User: What chemical problem does a binder face on the Peptidase M15A C-terminal domain-containing protein from an Ignavibacteriales bacterium? I am starting from a 64-residue minibinder with three helices.

Target sequence: MLENLKNKLDYYKITNFTIDEITMGRIIPEQLLWNILPTIRVLQELRSKYDKPIFIESSYRSPSYNKLVKGKKKSLHLDFNAFDFTVKDKEDLTSLFLQLDIWDKEYHFQFLPKAGSMGIGFYENRFIHLDTRATLKRISPARW

Starting binder: MTLSEARRKAFKGKPLSEVDEELVEAYAKYLYEYSEDGDDDLTPEEKKARAIRIARSVIRDLAK

The predicted pose of the binder on its target:
Amino acid sequence: MLENLKNKLDYYKITNFTIDEITMGRIIPEQLLWNILPTIRVLQELRSKYDKPIFIESSYRSPSYNKLVKGKKKSLHLDFNAFDFTVKDKEDLTSLFLQLDIWDKEYHFQFLPKAGSMGIGFYENRFIHLDTRATLKRISPARW
Amino acid sequence: MTLSEARRKAFKGKPLSEVDEELVEAYAKYLYEYSEDGDDDLTPEEKKARAIRIARSVIRDLAK
């Protein structure tokens, strides 16, 4: 199961994030495993451009955990399609948010279904939420 | 008005700091238009305030 995810990560040259970082040690339902691939491909390119560590702070959330943390009922974390990530220098999050927004609007990631495929949430001085919700046919884009 | 359009206007001989409120307004309008969020309880006024706050943070960063 995770071996298959690892093979896909190698194929897409995801070199800066391990399986343990991507899953955060959570048990991922098998039918959801592939949902993270478009999102980690986006995050890997952001990491490469930023050229400093990016720390994943949240990924898959079970329904019970999502309720516990008061997450949105239709959160893309429930579908293993989302990351909350941060960096050491929190002031850099603003430019990373803008970079993701520009890339999405300009259809930089042509492996996504359309321009405006991503959900991007900016929590100033804390973290960024990133998902590729259009790959799951959710209303897109979304910004918050 | 998009952020790209606002930046193009600012480039016409004005420093970014002098056009900050125009850029903030334009970007906040864009963010509000797409303001699906993780908070089911936000009122329209709260969503607008969040969009303005984020836009100010982005524009402040660009002015550095």
């Amino acid at each position: 199961m995770l071996e298959n995810l690892k093979n896909k990560l190698d194929y897409y040259k995801i070199t800066n994030f391990t399986i343990d970082e991507i899953t955060m040690g959570r048990i991922i339902p098998e039918q959801l495993l592939w949902n993270i691939l478009p999102t980690i491909r986006v995050l890997q390119e952001l990491r490469s451009k930023y050229d400093k560590p990016i720390f994943i702070e949240s990924s898959y959330r079970s329904p019970s955990y999502n309720k516990l943390v008061k997450g949105k009922k239709k959160s893309l974390h429930l579908d293993f399609n989302a990351f909350d990530f941060t960096v050491k220098d929190k002031e850099d999050l603003t430019s990373l948010f803008l970079q993701l927004d520009i890339w999405d609007k300009e259809y930089h990631f042509q492996f996504l279904p359309k321009a405006g495929s991503m959900g991007i949430g900016f929590y100033e001085n804390r973290f960024i939420h990133l998902d590729t919700r259009a790959t799951l046919k959710r209303i897109s884009p979304a910004r918050w | 008005m998009t952020l790209s359009e606002a930046r193009r206007k600012a480039f016409k001989g004005k420093p970014l700091s002098e056009v900050d409120e125009e850029l903030v307004e334009a970007y906040a309008k864009y963010l509000y238009e797409y303001s699906e969020d993780g908070d089911d309880d936000l009122t329209p006024e709260e969503k607008k305030a969040r969009a303005i706050r984020i836009a100010r943070s982005v524009i402040r960063d660009l002015a550095k």

Advisor: The site mixes oily and charged groups at close quarters. A target helix presents F97 and L98 beside the acidic D101, while a nearby loop carries P141, R143 and W144. A binder has to cover the nonpolar surfaces without leaving polar groups buried and unpartnered. All structures and binding effects here are computed predictions, with nothing measured.

User: Taking the starting binder as the parent sequence, what does Y30F do in its second helix?

Advisor: Predicted binding is sharply reduced. Y30 hydrogen-bonds to target D101 and R143 and lies against K105, whereas the variant cannot be placed reliably. Phenylalanine keeps the ring and lacks only the hydroxyl, which suggests that this polar group is what suits tyrosine to such charged surroundings.

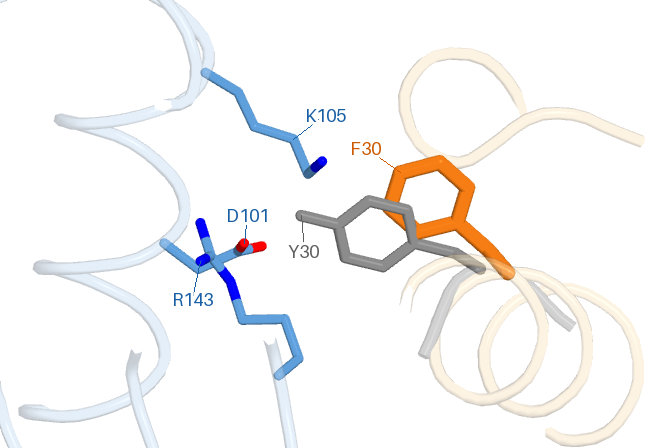
Y30F beside target D101, K105 and R143, with the old side chain gray, the new one orange and target residues blue, as in all close-ups. Only one of the repeated predictions is pictured each time, with dashes for its possible hydrogen bonds; the text follows the consensus of the predictions, so the two can differ.

User: And Y27V, a turn earlier in that helix?

Advisor: This also greatly reduces predicted binding. Y27 hydrogen-bonds to target D101, which the short, nonpolar valine cannot do, and no dependable complex emerges. Ring and hydroxyl go together here, so their contributions cannot be separated.

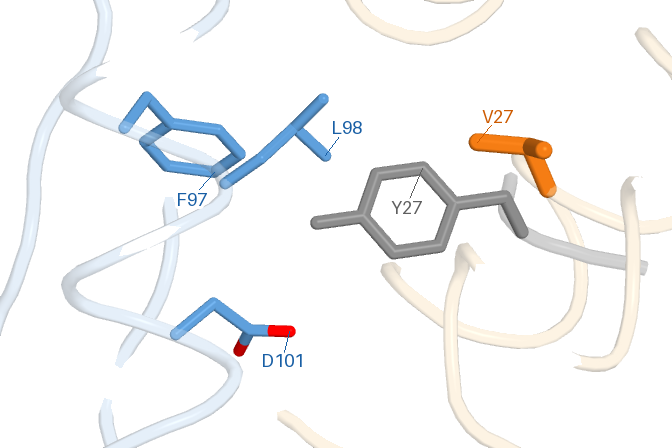
Y27V with target F97, L98 and D101.

User: What about S35G, in the loop after the second helix?

Advisor: Predicted binding is much reduced, and the variant's placement is uncertain. S35 only grazes target R143, so its contacts do not explain so large an effect. Glycine may make the exit from the helix too flexible.

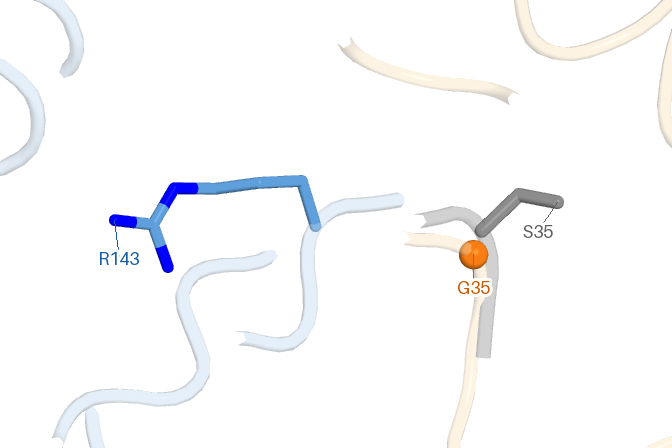
S35G near target R143.

User: How does D37G fare in the same loop?

Advisor: Predicted binding is improved. D37 has no consistent contact with the target, but G37 makes a backbone hydrogen bond to target R133. Glycine allows backbone angles that other residues resist, which may let the loop turn toward the arginine. This variant becomes the parent sequence.

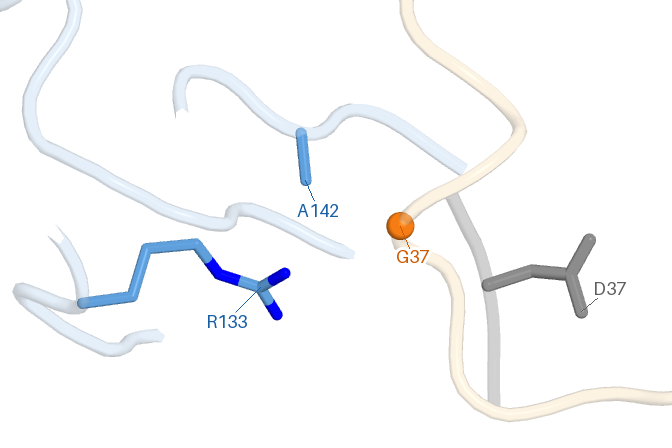
D37G with target R133 and A142, the old binder overlaid on the new pose.

User: What happens with L62F, near the end of the third helix?

Advisor: It reduces predicted binding. Leucine and phenylalanine both rest against target L98, so the larger side chain finds no new partner. The contacts leave the decline unexplained, though a rigid ring may fit less well. The parent sequence keeps L62.

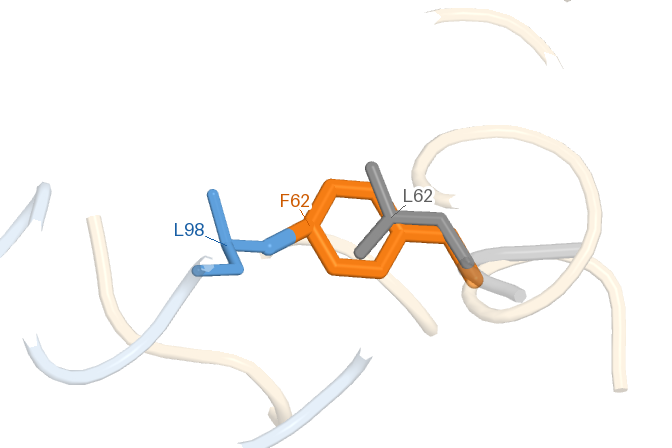
L62F against target L98.

User: Back in the loop, what does D39L do?

Advisor: Predicted binding is strongly reduced. D39 touches target K72 and W144, while leucine retains only W144. Binder D40 trades its backbone hydrogen bond to K72 for simple contact, R50 leaves W144, and Y27 leaves target F97. New links, from binder R50 to the target's F122 backbone and from binder R53 to target E124, do not compensate. An oily side chain here seems to unsettle the surrounding interface.

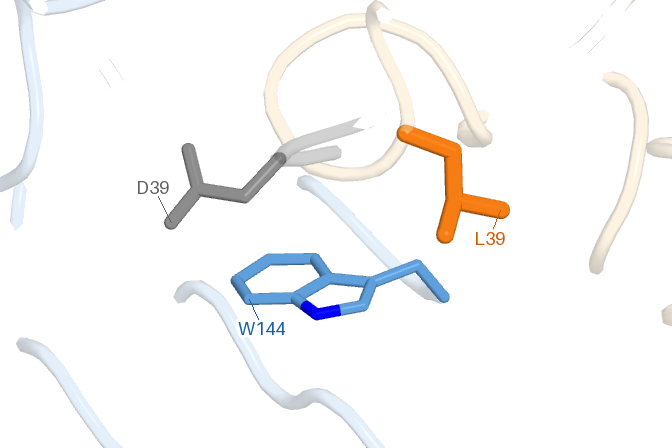
D39L with target W144, the old binder overlaid on the new pose.

User: How about Y27D?

Advisor: The change causes a large reduction in predicted binding, leaving no trustworthy pose. In the current parent sequence, Y27 leans on target F97 as well as bonding to D101. Aspartate would bring a negative charge near another. Taken with valine, this suggests a need for both reach and a hydrogen-bond donor.

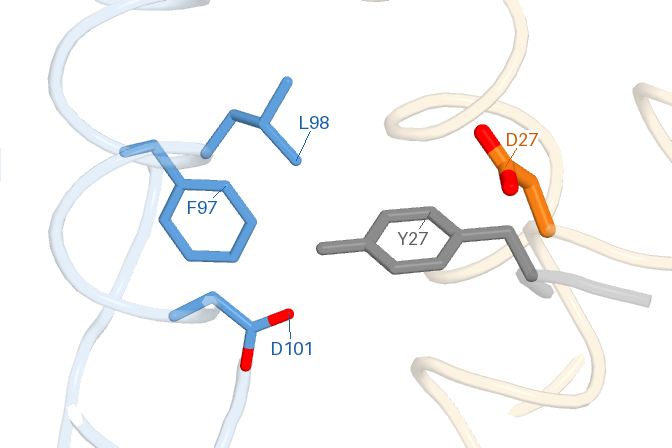
Y27D with target F97, L98 and D101.

User: And V58E, in the third helix?

Advisor: Predicted binding is heavily reduced. V58 nestles among target T94, F97 and L98, and with glutamate the binder has no reliable placement. Burying a carboxylate in this largely nonpolar patch probably costs it water without supplying a compensating charge.

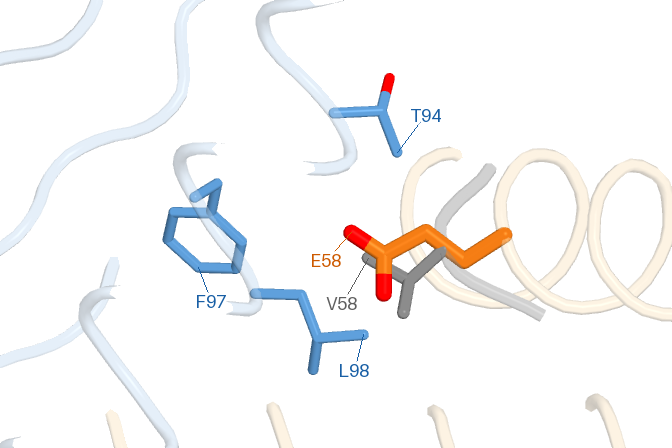
V58E with target T94, F97 and L98, the variant overlaid on the earlier design's pose.

User: What does Y34E do at the end of the second helix?

Advisor: Predicted binding is far lower. Y34 lies along target P141, A142 and R143, and its backbone hydrogen-bonds to the backbone of R143. The glutamate variant yields no credible complex. Despite the nearby arginine, a negative charge appears to be a poor substitute for the ring's broad surface.

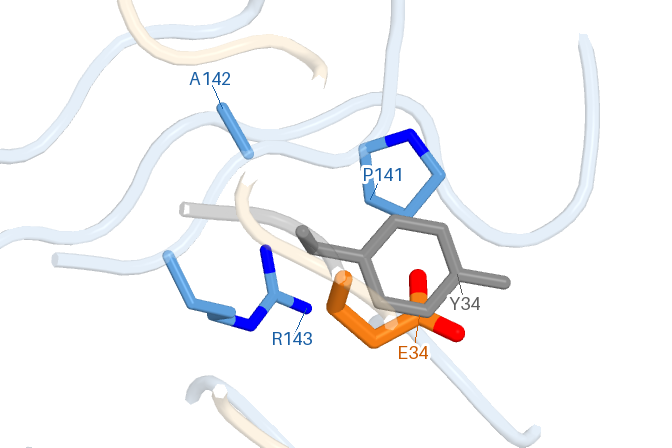
Y34E with target P141, A142 and R143.

User: What is the effect of G38P, in the loop?

Advisor: Predicted binding is reduced. G38 makes a backbone hydrogen bond to target K72. Proline touches target W144 instead, as does binder I54, but the backbone bonds to K72 from both position 38 and binder D40 disappear. Proline's constrained backbone probably prevents the loop shape they require.

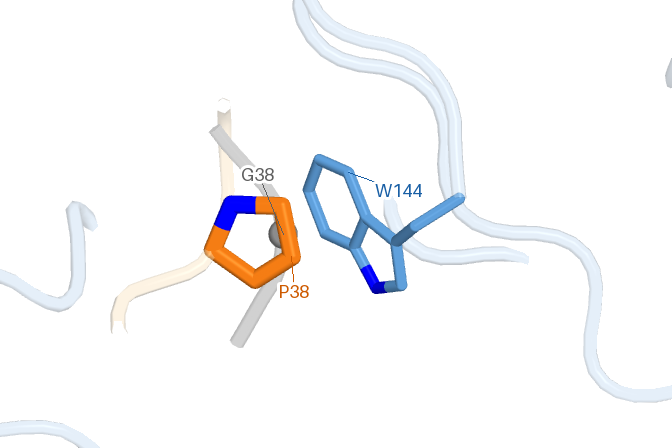
G38P beside target W144.

User: And R50V, in the third helix?

Advisor: It reduces predicted binding substantially. Valine still touches target W144, as arginine does, but the binder shifts. Y34 loses its backbone bond to target R143, L31 loses contact with that residue, and Y27 leaves target F97. Binder Y34 gains contact with K105, and S35 with A142 and the R143 backbone, without making up the loss. Arginine's length may help hold the binder in register.

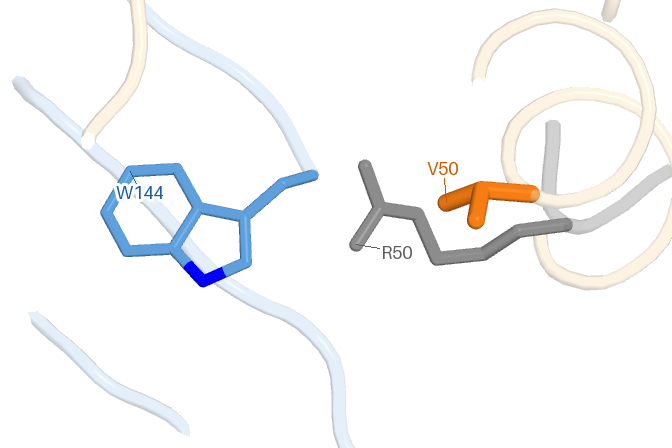
R50V against target W144.

User: What does D39N do?

Advisor: Predicted binding is essentially unchanged, so the parent sequence keeps D39. Asparagine stays against target K72 but gives up W144. The negative charge therefore seems dispensable, and the contrast with leucine suggests that a small polar side chain is what suits this position.

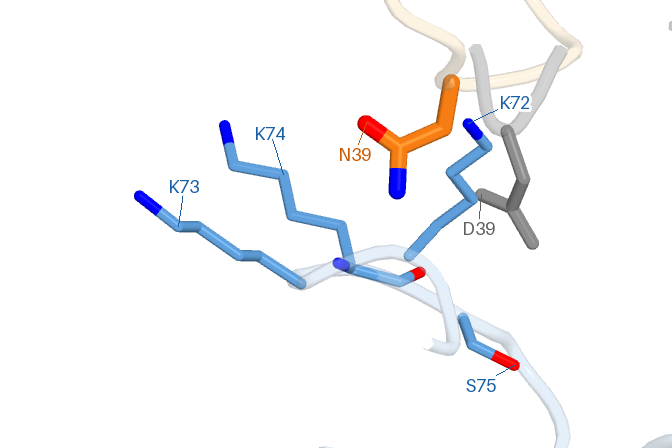
D39N with target K72, K73, K74 and S75, the old binder overlaid on the new pose.

User: How does Y34W compare with the parent sequence?

Advisor: Predicted binding is greatly reduced. Tryptophan preserves the contacts with target P141 and R143, including the backbone bond, but loses A142, and binder D40 loses its backbone bond to target K72. These modest differences only partly explain the drop. Alongside glutamate, the result suggests that tyrosine's particular size and shape matter.

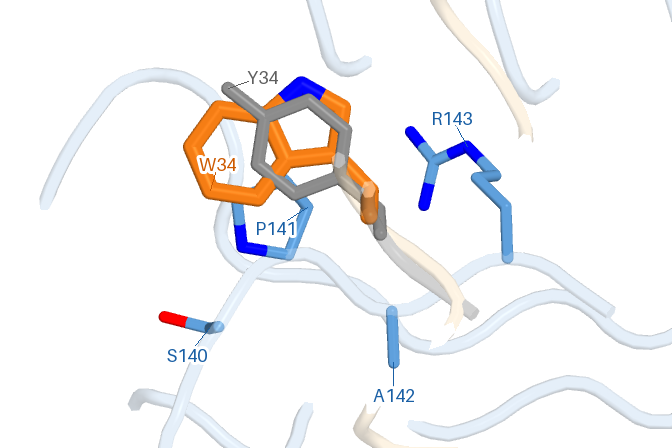
Y34W with target S140, P141, A142 and R143.

User: What about D61M, in the third helix?

Advisor: This improves predicted binding. D61 touches target T94, and methionine extends the contact to S95. A flexible, uncharged side chain plausibly covers this stretch of target helix better and is easier to shield from water. The parent sequence now carries both D37G and D61M.

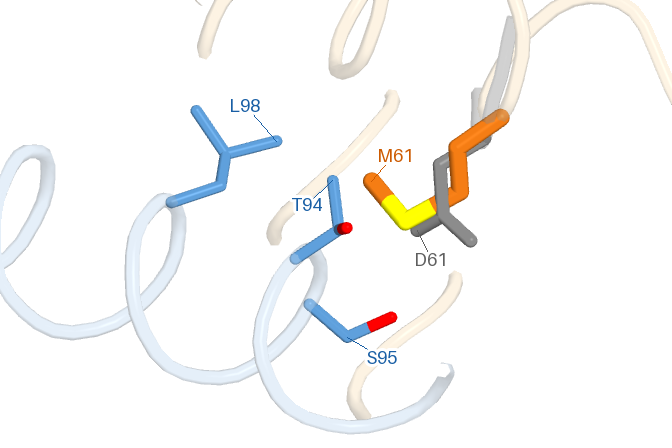
D61M with target T94, S95 and L98.

User: And L3Y, in the first helix?

Advisor: Predicted binding is about the same. Although L3 touches target L98 in the starting complex, it has no lasting target contact in the current parent sequence, and neither does tyrosine. Binder D39 picks up contact with target K72, without evident benefit. L3 stays.

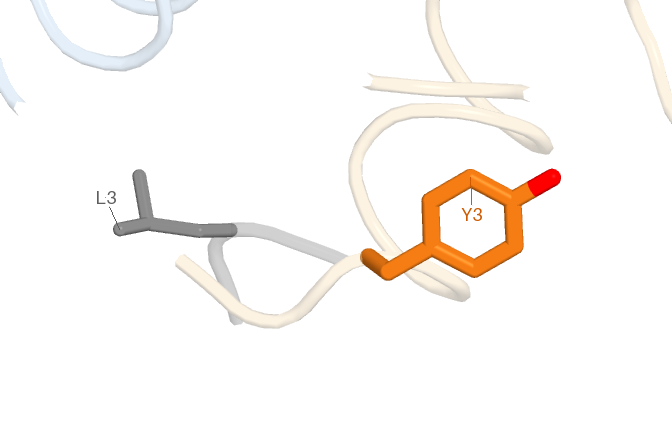
L3Y, the old binder overlaid on the new pose, with no target residue close enough to draw.

User: What does E36R do in the loop?

Advisor: It leaves predicted binding effectively unchanged. E36 has no regular partner on the target, whereas arginine reaches I139 and A142 and hydrogen-bonds to the P141 backbone. Meanwhile, binder Y34 loses contact with A142. Gains and losses may cancel, and the change is not carried forward.

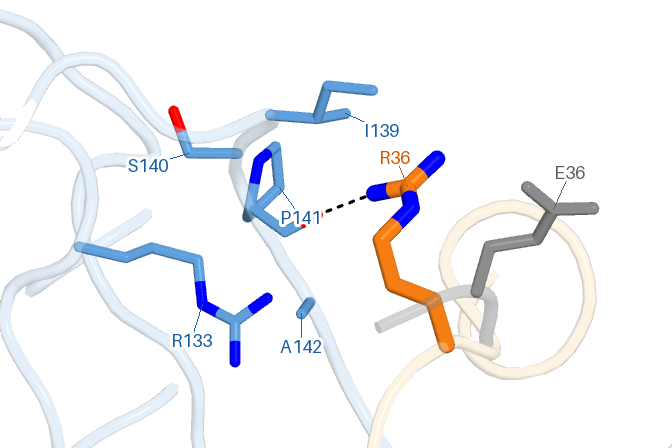
E36R with target R133, I139, S140, P141 and A142.

User: How does S57L fare in the third helix?

Advisor: Predicted binding is little changed. Serine's hydrogen bond to target E124 gives way to leucine resting against the same residue, and binder V58 loses contact with target F97. The hydrogen bond appears replaceable, but with no gain the parent sequence keeps S57.

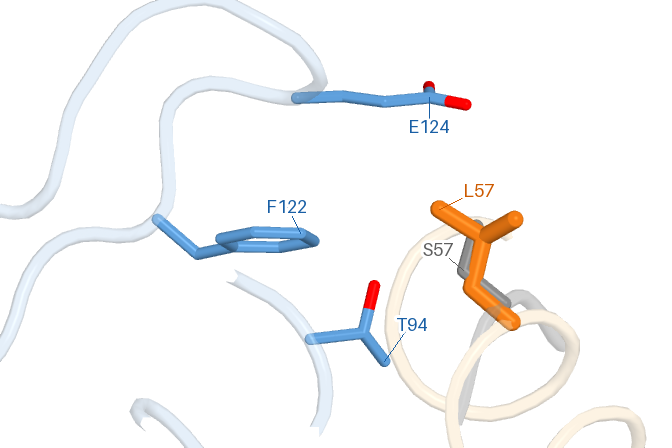
S57L with target T94, F122 and E124.

User: Which design comes out best overall?

Advisor: The one carrying D37G and D61M. Its predicted binding is much improved over the start, and its interface is modelled with confidence.

Final binder: MTLSEARRKAFKGKPLSEVDEELVEAYAKYLYEYSEGGDDDLTPEEKKARAIRIARSVIRMLAK

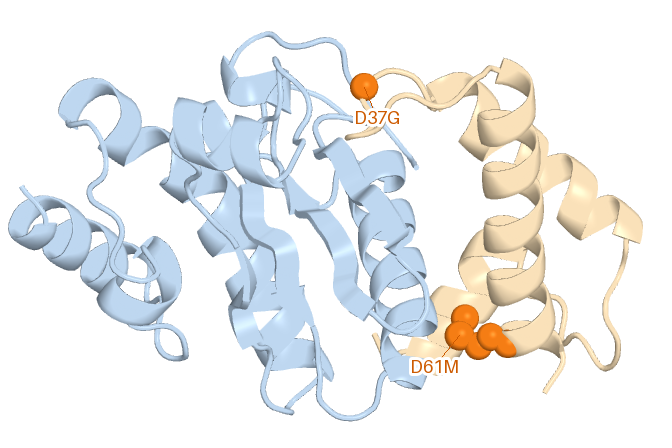
The whole final complex, with the target pale blue, the binder pale orange and the side chains that differ from the start as orange spheres.

User: So what does this target want from a binder?

Advisor: The predictions favor three tyrosines on the binder's second helix. Y27 and Y30 hydrogen-bond to target D101, with Y30 also bonding to R143, while Y34 fits along target P141 to R143 and pairs with its backbone.

They also favor nonpolar cover for the target's helical patch, with V58 among T94, F97 and L98, L62 against L98, and methionine at 61 over T94 and S95. Binder L31 and I54 also contact F97, though neither is varied here. Against target W144, the long R50 is preferred to valine.

In the binder's loop, the favored pattern is serine at 35, glycines at 37 and 38 for backbone bonds to target R133 and K72, and a small polar residue at 39. Positions 3, 36 and 57 tolerate the changes tried.

The predictions argue against removing the hydroxyl at 30, placing acidic residues at 27, 34 or 58, shortening 27 or 50 to valine, enlarging 34 or 62, and putting glycine at 35, proline at 38 or leucine at 39.